# Fitting a minibinder to a DUF3562 protein

The site in question poses a problem of mixed chemistry. A phenylalanine and several aliphatic side chains lie beside a histidine, with acidic and basic residues around them. A binder has to cover the oily surface while giving any charge it buries a suitable partner.

The target is a DUF3562 domain-containing protein from Microbacteriaceae, and the sequence used here may be just one domain of it. The binder is an 81-residue minibinder. All the structures and outcomes below are computed, and none has been measured.

Target sequence: MDSKQEKNAVDDVVRRLEVRYADLPTGRVKSVVTECHGSLSDKPIRDFIPVLVEHAARSQLRAERDAAPFEAPHAA

Starting binder: SPVIDKIISKLKTMYDQVEAMDDPENEPVLKLIKAIIQRLENGKTDGLEWSLQTLKNMLGDYGGKFDDQIAVTDEMMSMLQ

In silico complex, binder last:
């Protein structure tokens, strides 16, 4: 998988998770996915990166949704 | 390779087992198993032990839900020495 294909696949992860976690502040899903993606920059098998990003991001976003009792104006 | 073919077969069986649970939270597991199978079917065997360890780690993130699948993953890694 080349870097353009990887970026497109990670962008797809963002889109899917934005639907699933639509109750979180705008931009938060993309921020979490971007952070998870960056943490995997040194991993050897890039074919797995979108799957690993999605798994890690879903775990973190689930925890944030459960911990967000109200919507703050600048919580993004 | 007979070892690689056996690993592919075990991964396909694992895929079917996880799919049969019919749980949307398992989607990353299904995707990772499929990605490993696709690499092996394309003759890409480099990093296979790392790939299987990565699968084992993900399976472990679900508590004890995948203990059987973890044991099979350990078996596959032992076949690689």
């Amino acid at each position: 998988m080349d870097s353009k294909q990887e970026k497109n696949a990670v962008d797809d992860v963002v889109r899917r998770l934005e639907v699933r976690y639509a109750d979180l502040p705008t931009g938060r899903v993309k921020s979490v996915v971007t952070e998870c993606h960056g943490s995997l920059s040194d991993k050897p098998i890039r074919d797995f990166i979108p799957v690993l990003v999605e798994h890690a991001a879903r775990s973190q976003l689930r925890a944030e949704r459960d911990a967000a009792p109200f919507e703050a104006p600048h919580a993004a | 390779s007979p070892v690689i073919d056996k690993i592919i077969s075990k991964l396909k069986t694992m895929y079917d087992q996880v799919e049969a649970m019919d749980d949307p939270e398992n989607e990353p597991v299904l995707k990772l198993i499929k990605a490993i199978i696709q690499r092996l079917e394309n003759g890409k065997t480099d990093g296979l032990e790392w790939s299987l360890q990565t699968l084992k780690n993900m399976l472990g993130d679900y508590g004890g839900k995948f203990d059987d699948q973890i044991a099979v993953t350990d078996e596959m890694m032992s076949m690689l020495q």

The binder meets the target through its second helix, from Glu25 to Arg39, and its third, from Trp50 to Tyr62. Each trial makes one mutation in the binder and compares the result with the baseline, the leading design at that point. To begin with, that is the starting binder.

## 1. What happens when Glu25 becomes proline?

Glu25 to Pro leaves computed binding about level. The glutamate, on the binder's second helix, forms salt bridges with the target's Arg58 and Arg62, whereas proline only brushes Arg58. Those ion pairs seem to contribute little overall, perhaps because water competes well for the charges.

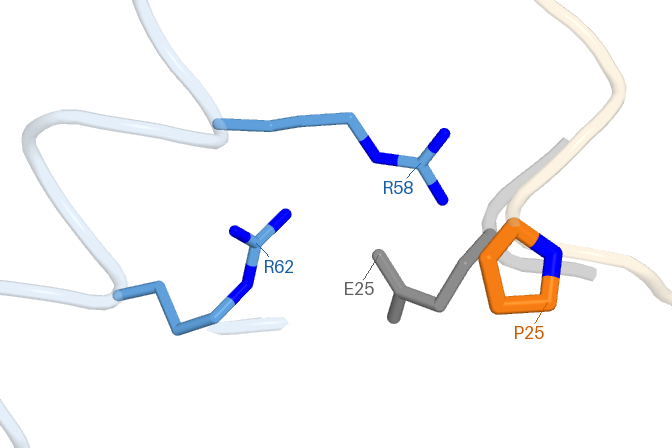
Binder Glu25 to Pro beside target Arg58 and Arg62, with the old side chain in gray, the new one in orange and the target's residues in blue. These views use one predicted model apiece and draw its polar contacts as dashes; a bond that most other predictions lack is treated as absent in the text.

## 2. How does alanine fare in place of Asp61?

Asp61 to Ala comes out behind in the prediction. From the third helix, aspartate rests against the target's His55 and hydrogen-bonds to it. Alanine's methyl group can make no such bond and hardly reaches the ring, so the binder gives up both a polar partner and some surface contact.

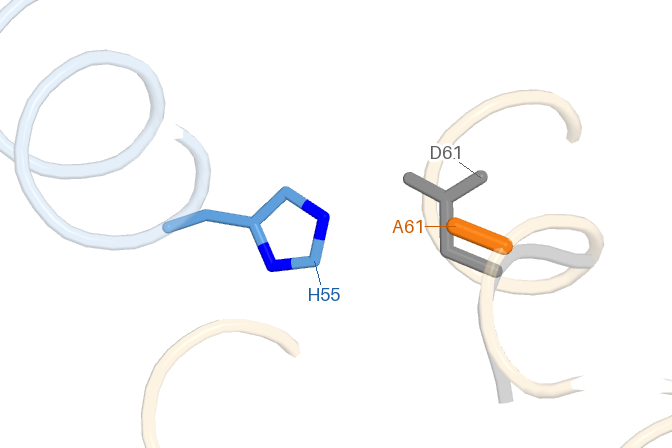
Binder Asp61 to Ala, with target His55.

## 3. What does glutamine do at position 62?

With Tyr62 to Gln, computed binding probably goes down, though the result is uncertain. Tyrosine lies against the target's His55, which glutamine only grazes. A broad aromatic ring may cover the histidine better than a flexible amide can.

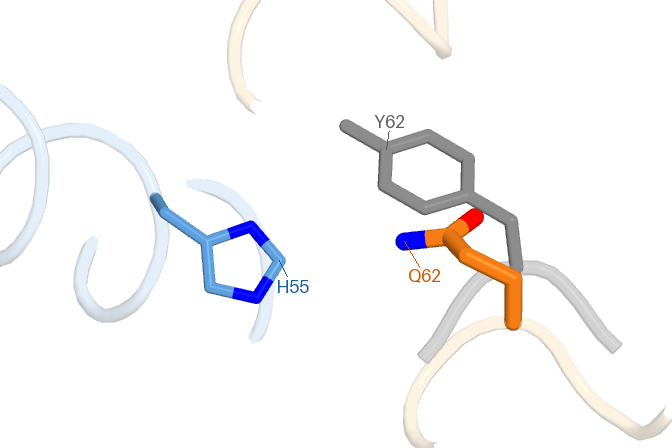
Binder Tyr62 to Gln, with target His55.

## 4. How does glutamine compare with Met58?

Met58 to Gln falls far behind in the prediction. Both side chains sit against the target's His55 from the third helix, so the contacts alone do not explain the gap. The two are similar in length, which suggests that a polar amide is a poor substitute here for methionine's oily, pliable thioether.

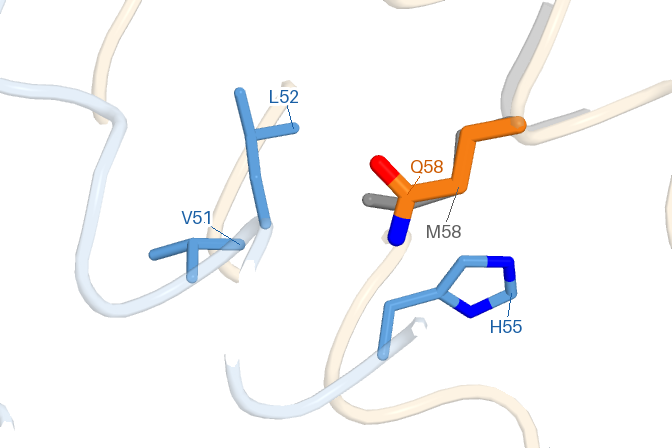
Binder Met58 to Gln, with target Val51, Leu52 and His55.

## 5. What if Asp61 becomes glutamine?

Computed binding goes down with Asp61 to Gln, even though glutamine keeps both the hydrogen bond and the close contact with the target's His55. A hydrogen bond alone therefore seems insufficient. Aspartate's negative charge or its shorter reach may be what suits the histidine.

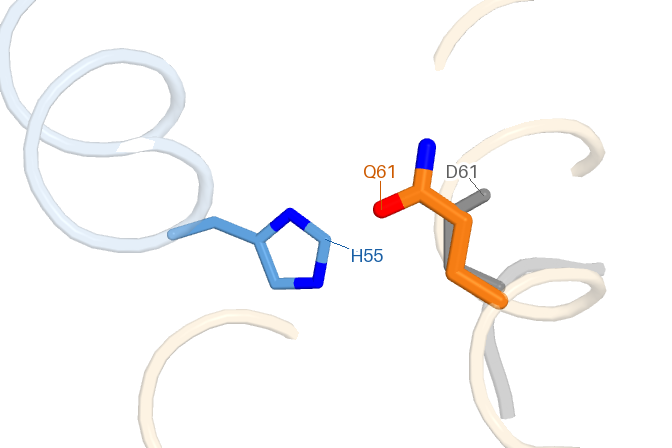
Binder Asp61 to Gln, with target His55.

## 6. What follows from glycine at position 25?

Glu25 to Gly makes no real difference to the prediction. The salt bridges to the target's Arg58 and Arg62 disappear, leaving a faint touch on Arg58. Rigid proline and flexible glycine give the same answer, so this position appears undemanding.

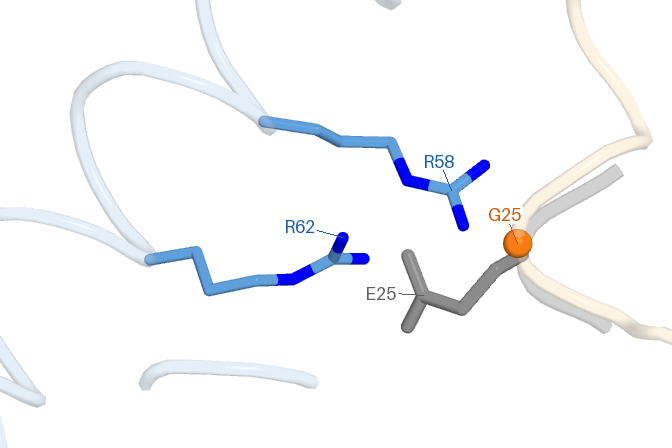
Binder Glu25 to Gly, with target Arg58 and Arg62.

## 7. How does leucine do in place of Arg39?

Arg39 to Leu lowers computed binding. This second-helix arginine does two jobs: it lies along the target's Ile45 and Phe48, and its charged tip pairs with Asp47. Leucine keeps only the Phe48 contact, and is presumably too short to replace the rest.

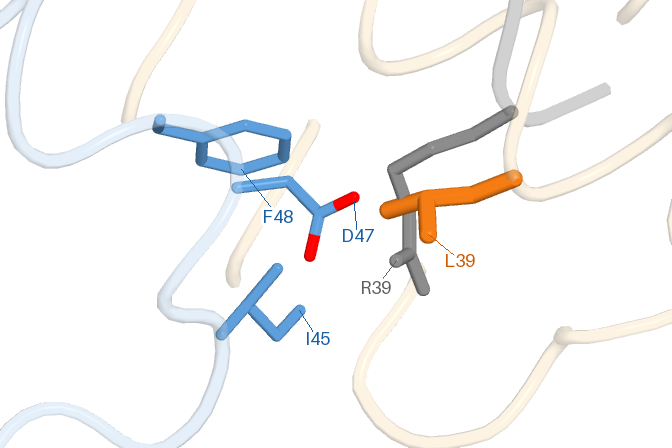
Binder Arg39 to Leu, with target Ile45, Asp47 and Phe48.

## 8. And lysine at the same position?

Arg39 to Lys also comes out behind in the prediction. Lysine retains the positive charge and the contacts with the target's Ile45 and Phe48, but makes no salt bridge to Asp47. Arginine's longer reach and flat guanidinium group may matter more than charge by itself.

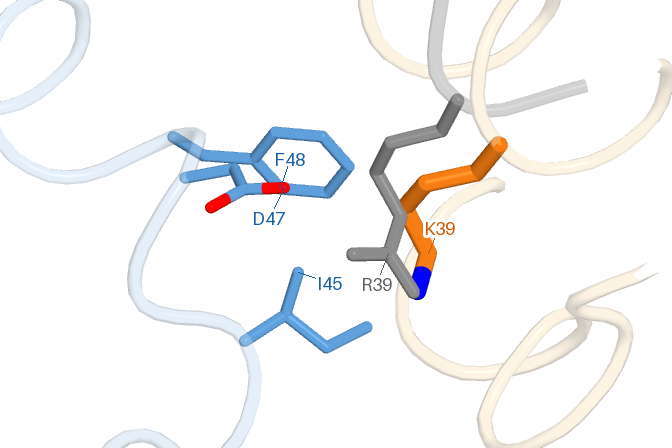
Binder Arg39 to Lys, with target Ile45, Asp47 and Phe48.

## 9. What does tyrosine do at position 58?

Met58 to Tyr sends computed binding sharply down. The tyrosine still meets the target's His55 and adds Leu52, but the binder's Thr54 loses its own contact with Leu52. The stiff, bulky ring may be crowding a space that methionine bends to fit.

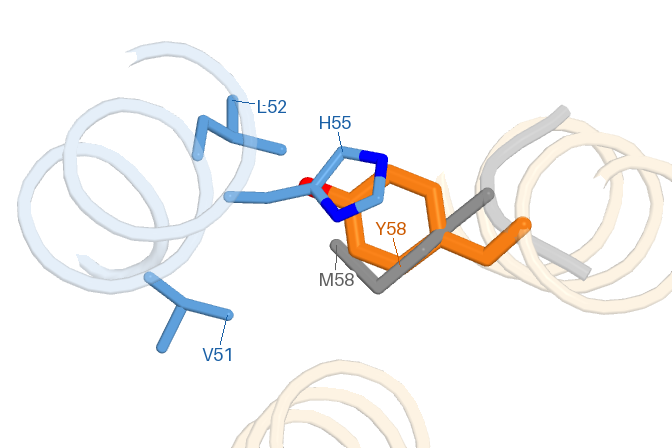
Binder Met58 to Tyr, with target Val51, Leu52 and His55.

## 10. How does valine compare with Asp61?

Asp61 to Val trails the baseline in the prediction. Valine loses the hydrogen bond to the target's His55 and scarcely contacts the ring. Alanine, glutamine and valine all lack aspartate's charge, which fits the idea that a short acidic side chain suits this spot.

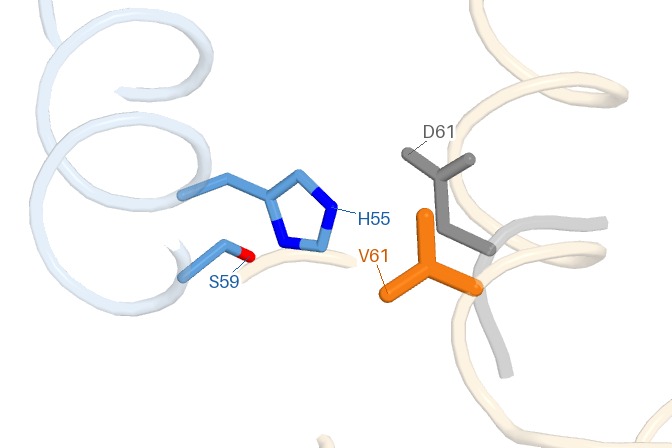
Binder Asp61 to Val, with target His55 and Ser59.

## 11. What happens when Arg39 becomes alanine?

Arg39 to Ala comes out far behind in the prediction. The variant cannot be placed reliably on the target, so its contacts are unknown. Alanine offers neither arginine's long chain for the target's Ile45 and Phe48 nor its charge for Asp47, which may be why it fares worse than leucine or lysine.

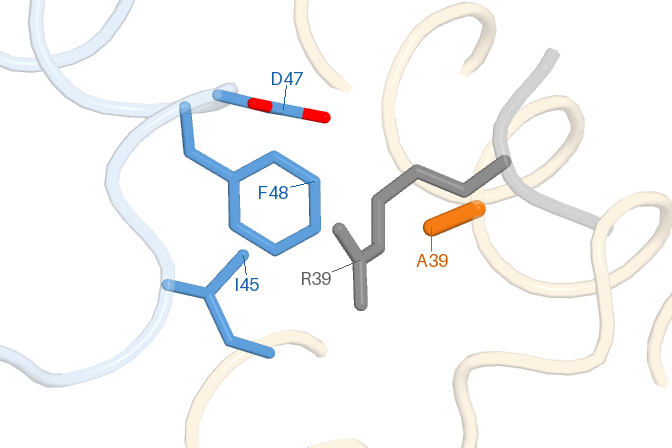
Binder Arg39 to Ala, with target Ile45, Asp47 and Phe48.

## 12. What does leucine do at position 35?

With Ala35 to Leu, computed binding goes up by a large margin. Both residues touch the target's Phe48 from the second helix, so the partner is the same. Leucine probably covers more of the aromatic ring, burying oily surface that a methyl group leaves open. This design becomes the baseline.

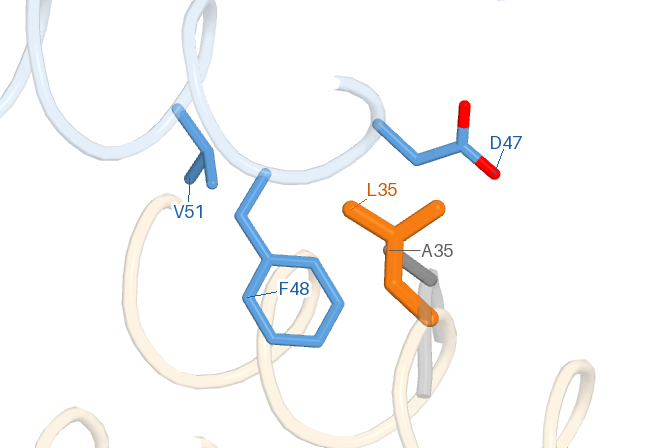
Binder Ala35 to Leu, with target Asp47, Phe48 and Val51.

## 13. How does asparagine compare with Leu35?

Leu35 to Asn drops far behind in the prediction. Asparagine is roughly leucine's shape and still contacts the target's Phe48, but it puts a polar amide against the ring. The position thus seems to need hydrophobicity as well as size.

Elsewhere, the binder's Glu25 loses a backbone hydrogen bond to the target's Arg58 that is present in the new baseline. Binder Arg39 regains its salt bridge to Asp47, which that baseline lacks, without making up the deficit.

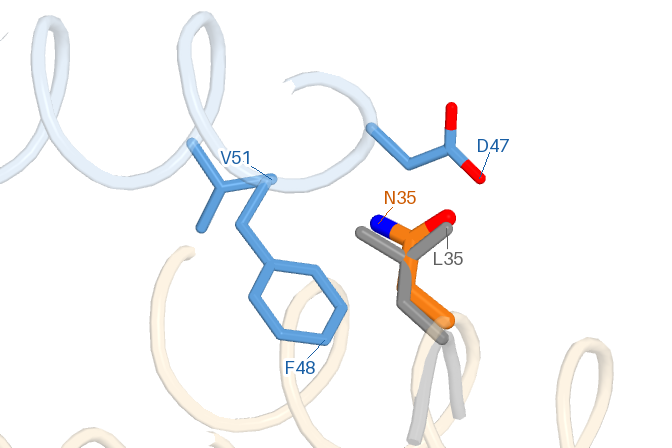
Binder Leu35 to Asn, with target Asp47, Phe48 and Val51.

## 14. What if Leu32 becomes arginine?

Computed binding goes down steeply with Leu32 to Arg, and no dependable arrangement of the complex emerges. In the baseline, this second-helix leucine nestles against the target's Phe48 and Val51. Arginine would bring a long, charged side chain onto that nonpolar patch, a likely source of the trouble.

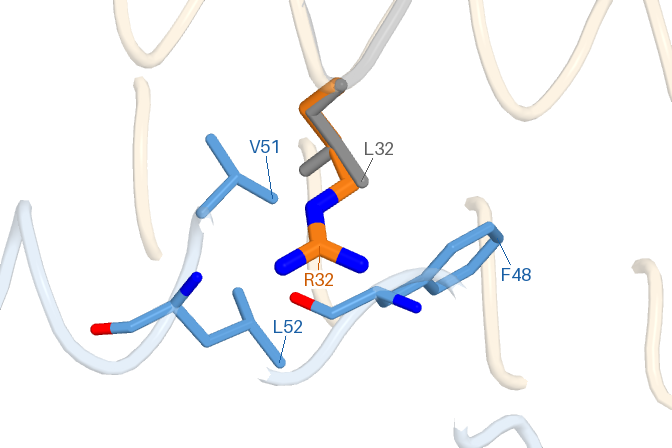
Binder Leu32 to Arg, with the variant overlaid on the earlier design's pose beside target Phe48, Val51 and Leu52.

## 15. How does tyrosine at 58 fare alongside Leu35?

Met58 to Tyr, made on the current baseline, again lands far behind in the prediction. As before, tyrosine touches the target's Leu52 and His55 while binder Thr54 loses Leu52. The target's Arg58 also loses its backbone hydrogen bond with binder Glu25 and its contact with Pro28, hinting that the ring disturbs the fit of both helices.

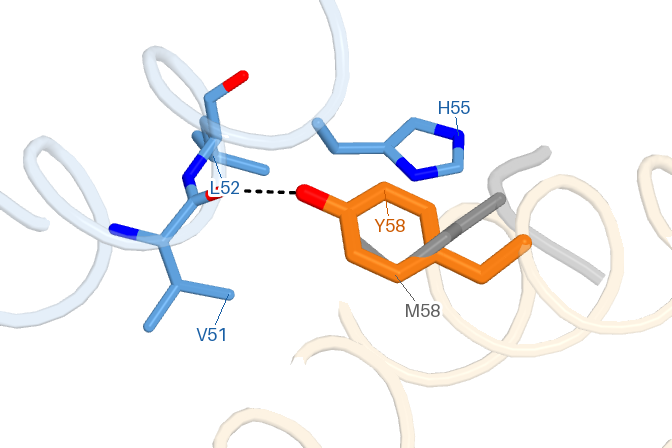
Binder Met58 to Tyr, with target Val51, Leu52 and His55.

## 16. What does aspartate do at position 25?

Glu25 to Asp holds computed binding roughly steady. In this baseline, glutamate pairs with the target's Arg20, Arg58 and Arg62 and has the backbone hydrogen bond to Arg58. The shorter aspartate keeps only the Arg20 and Arg58 salt bridges. Once more, the contacts at this position seem to carry little weight.

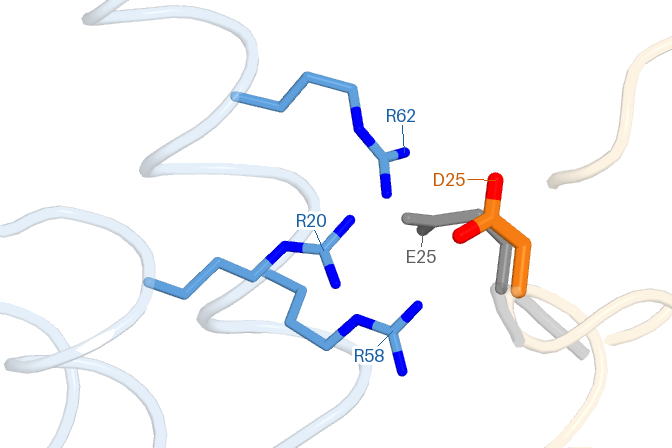
Binder Glu25 to Asp, with target Arg20, Arg58 and Arg62.

## 17. What happens when Pro28 becomes leucine?

Pro28 to Leu comes out ahead in the prediction. Proline, on the second helix, touches the target's His55 and Arg58. Leucine keeps these and extends to Val51 and Glu54, and that wider coverage plausibly explains the gain.

The binder's Tyr62 also picks up a hydrogen bond to the target's Arg58, while binder Glu27 moves near the like-charged Glu54. The baseline now carries both Leu28 and Leu35.

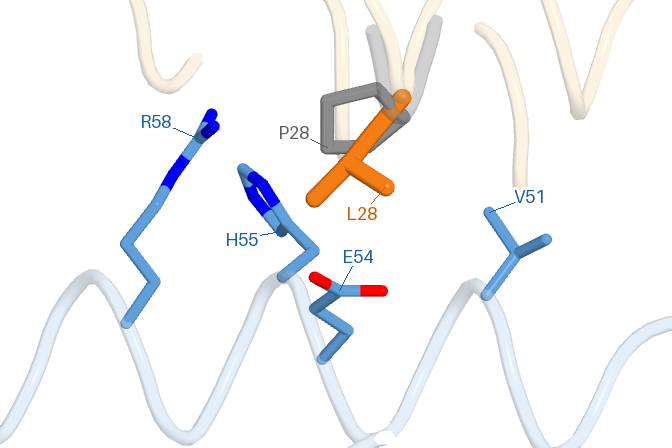
Binder Pro28 to Leu, with target Val51, Glu54, His55 and Arg58.

## 18. How does histidine compare with Leu28?

Leu28 to His is about even with the baseline in the prediction, so leucine stays. Histidine reaches the same target residues, Val51, Glu54, His55 and Arg58, although binder Asp61 no longer lies snugly against His55. Since a polar ring does as well as a hydrocarbon, reach seems to matter more here than oiliness.

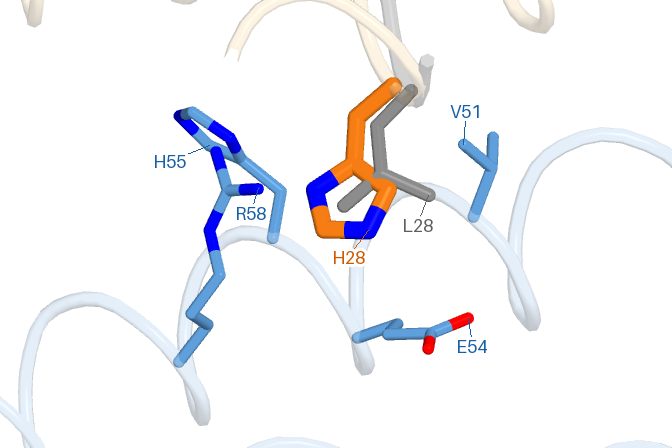
Binder Leu28 to His, with target Val51, Glu54, His55 and Arg58.

## The resulting design

The best design overall carries two mutations, Ala35 to Leu and Pro28 to Leu. It comes out far ahead of the starting binder in the prediction, and its interface is modelled with confidence.

Final binder: SPVIDKIISKLKTMYDQVEAMDDPENELVLKLIKLIIQRLENGKTDGLEWSLQTLKNMLGDYGGKFDDQIAVTDEMMSMLQ

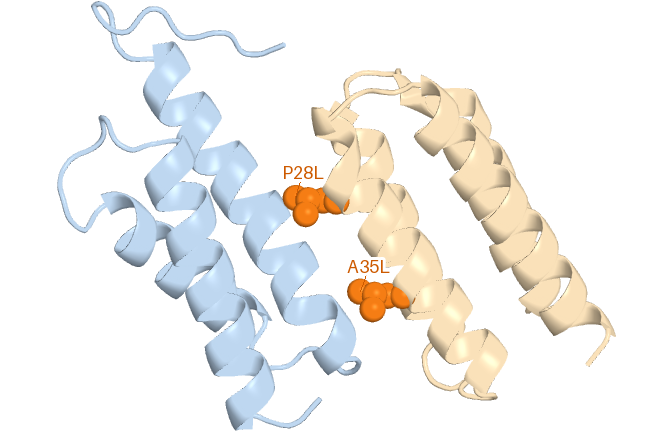
The whole final complex, with the target in pale blue, the binder in pale orange and the side chains that differ from the start as orange spheres.

## What this target wants

The predictions favor a hydrophobic cover over the target's Phe48. Leucine at binder position 35 gives the largest computed gain, and Leu32 lies on the same ring. Binder Ile36, Trp50 and Ser51 surround it too, though no trial tests them. At position 39, arginine is preferred over lysine, leucine and alanine. Its salt bridge to Asp47 is absent from the final model, so its value may lie partly in how it covers Ile45 and Phe48.

Around the target's His55, the predictions favor flexible, nonpolar methionine at binder position 58, a short acid at 61 and probably tyrosine at 62. Position 28 does best with a side chain that reaches the target's Val51 and Glu54, whether leucine or histidine. Position 25 tolerates every replacement tried, despite its salt bridges.

The changes to avoid are those with the steepest predicted losses: arginine at 32, a polar amide at 35 or 58, a bulky ring at 58, and cutting Arg39 back to alanine.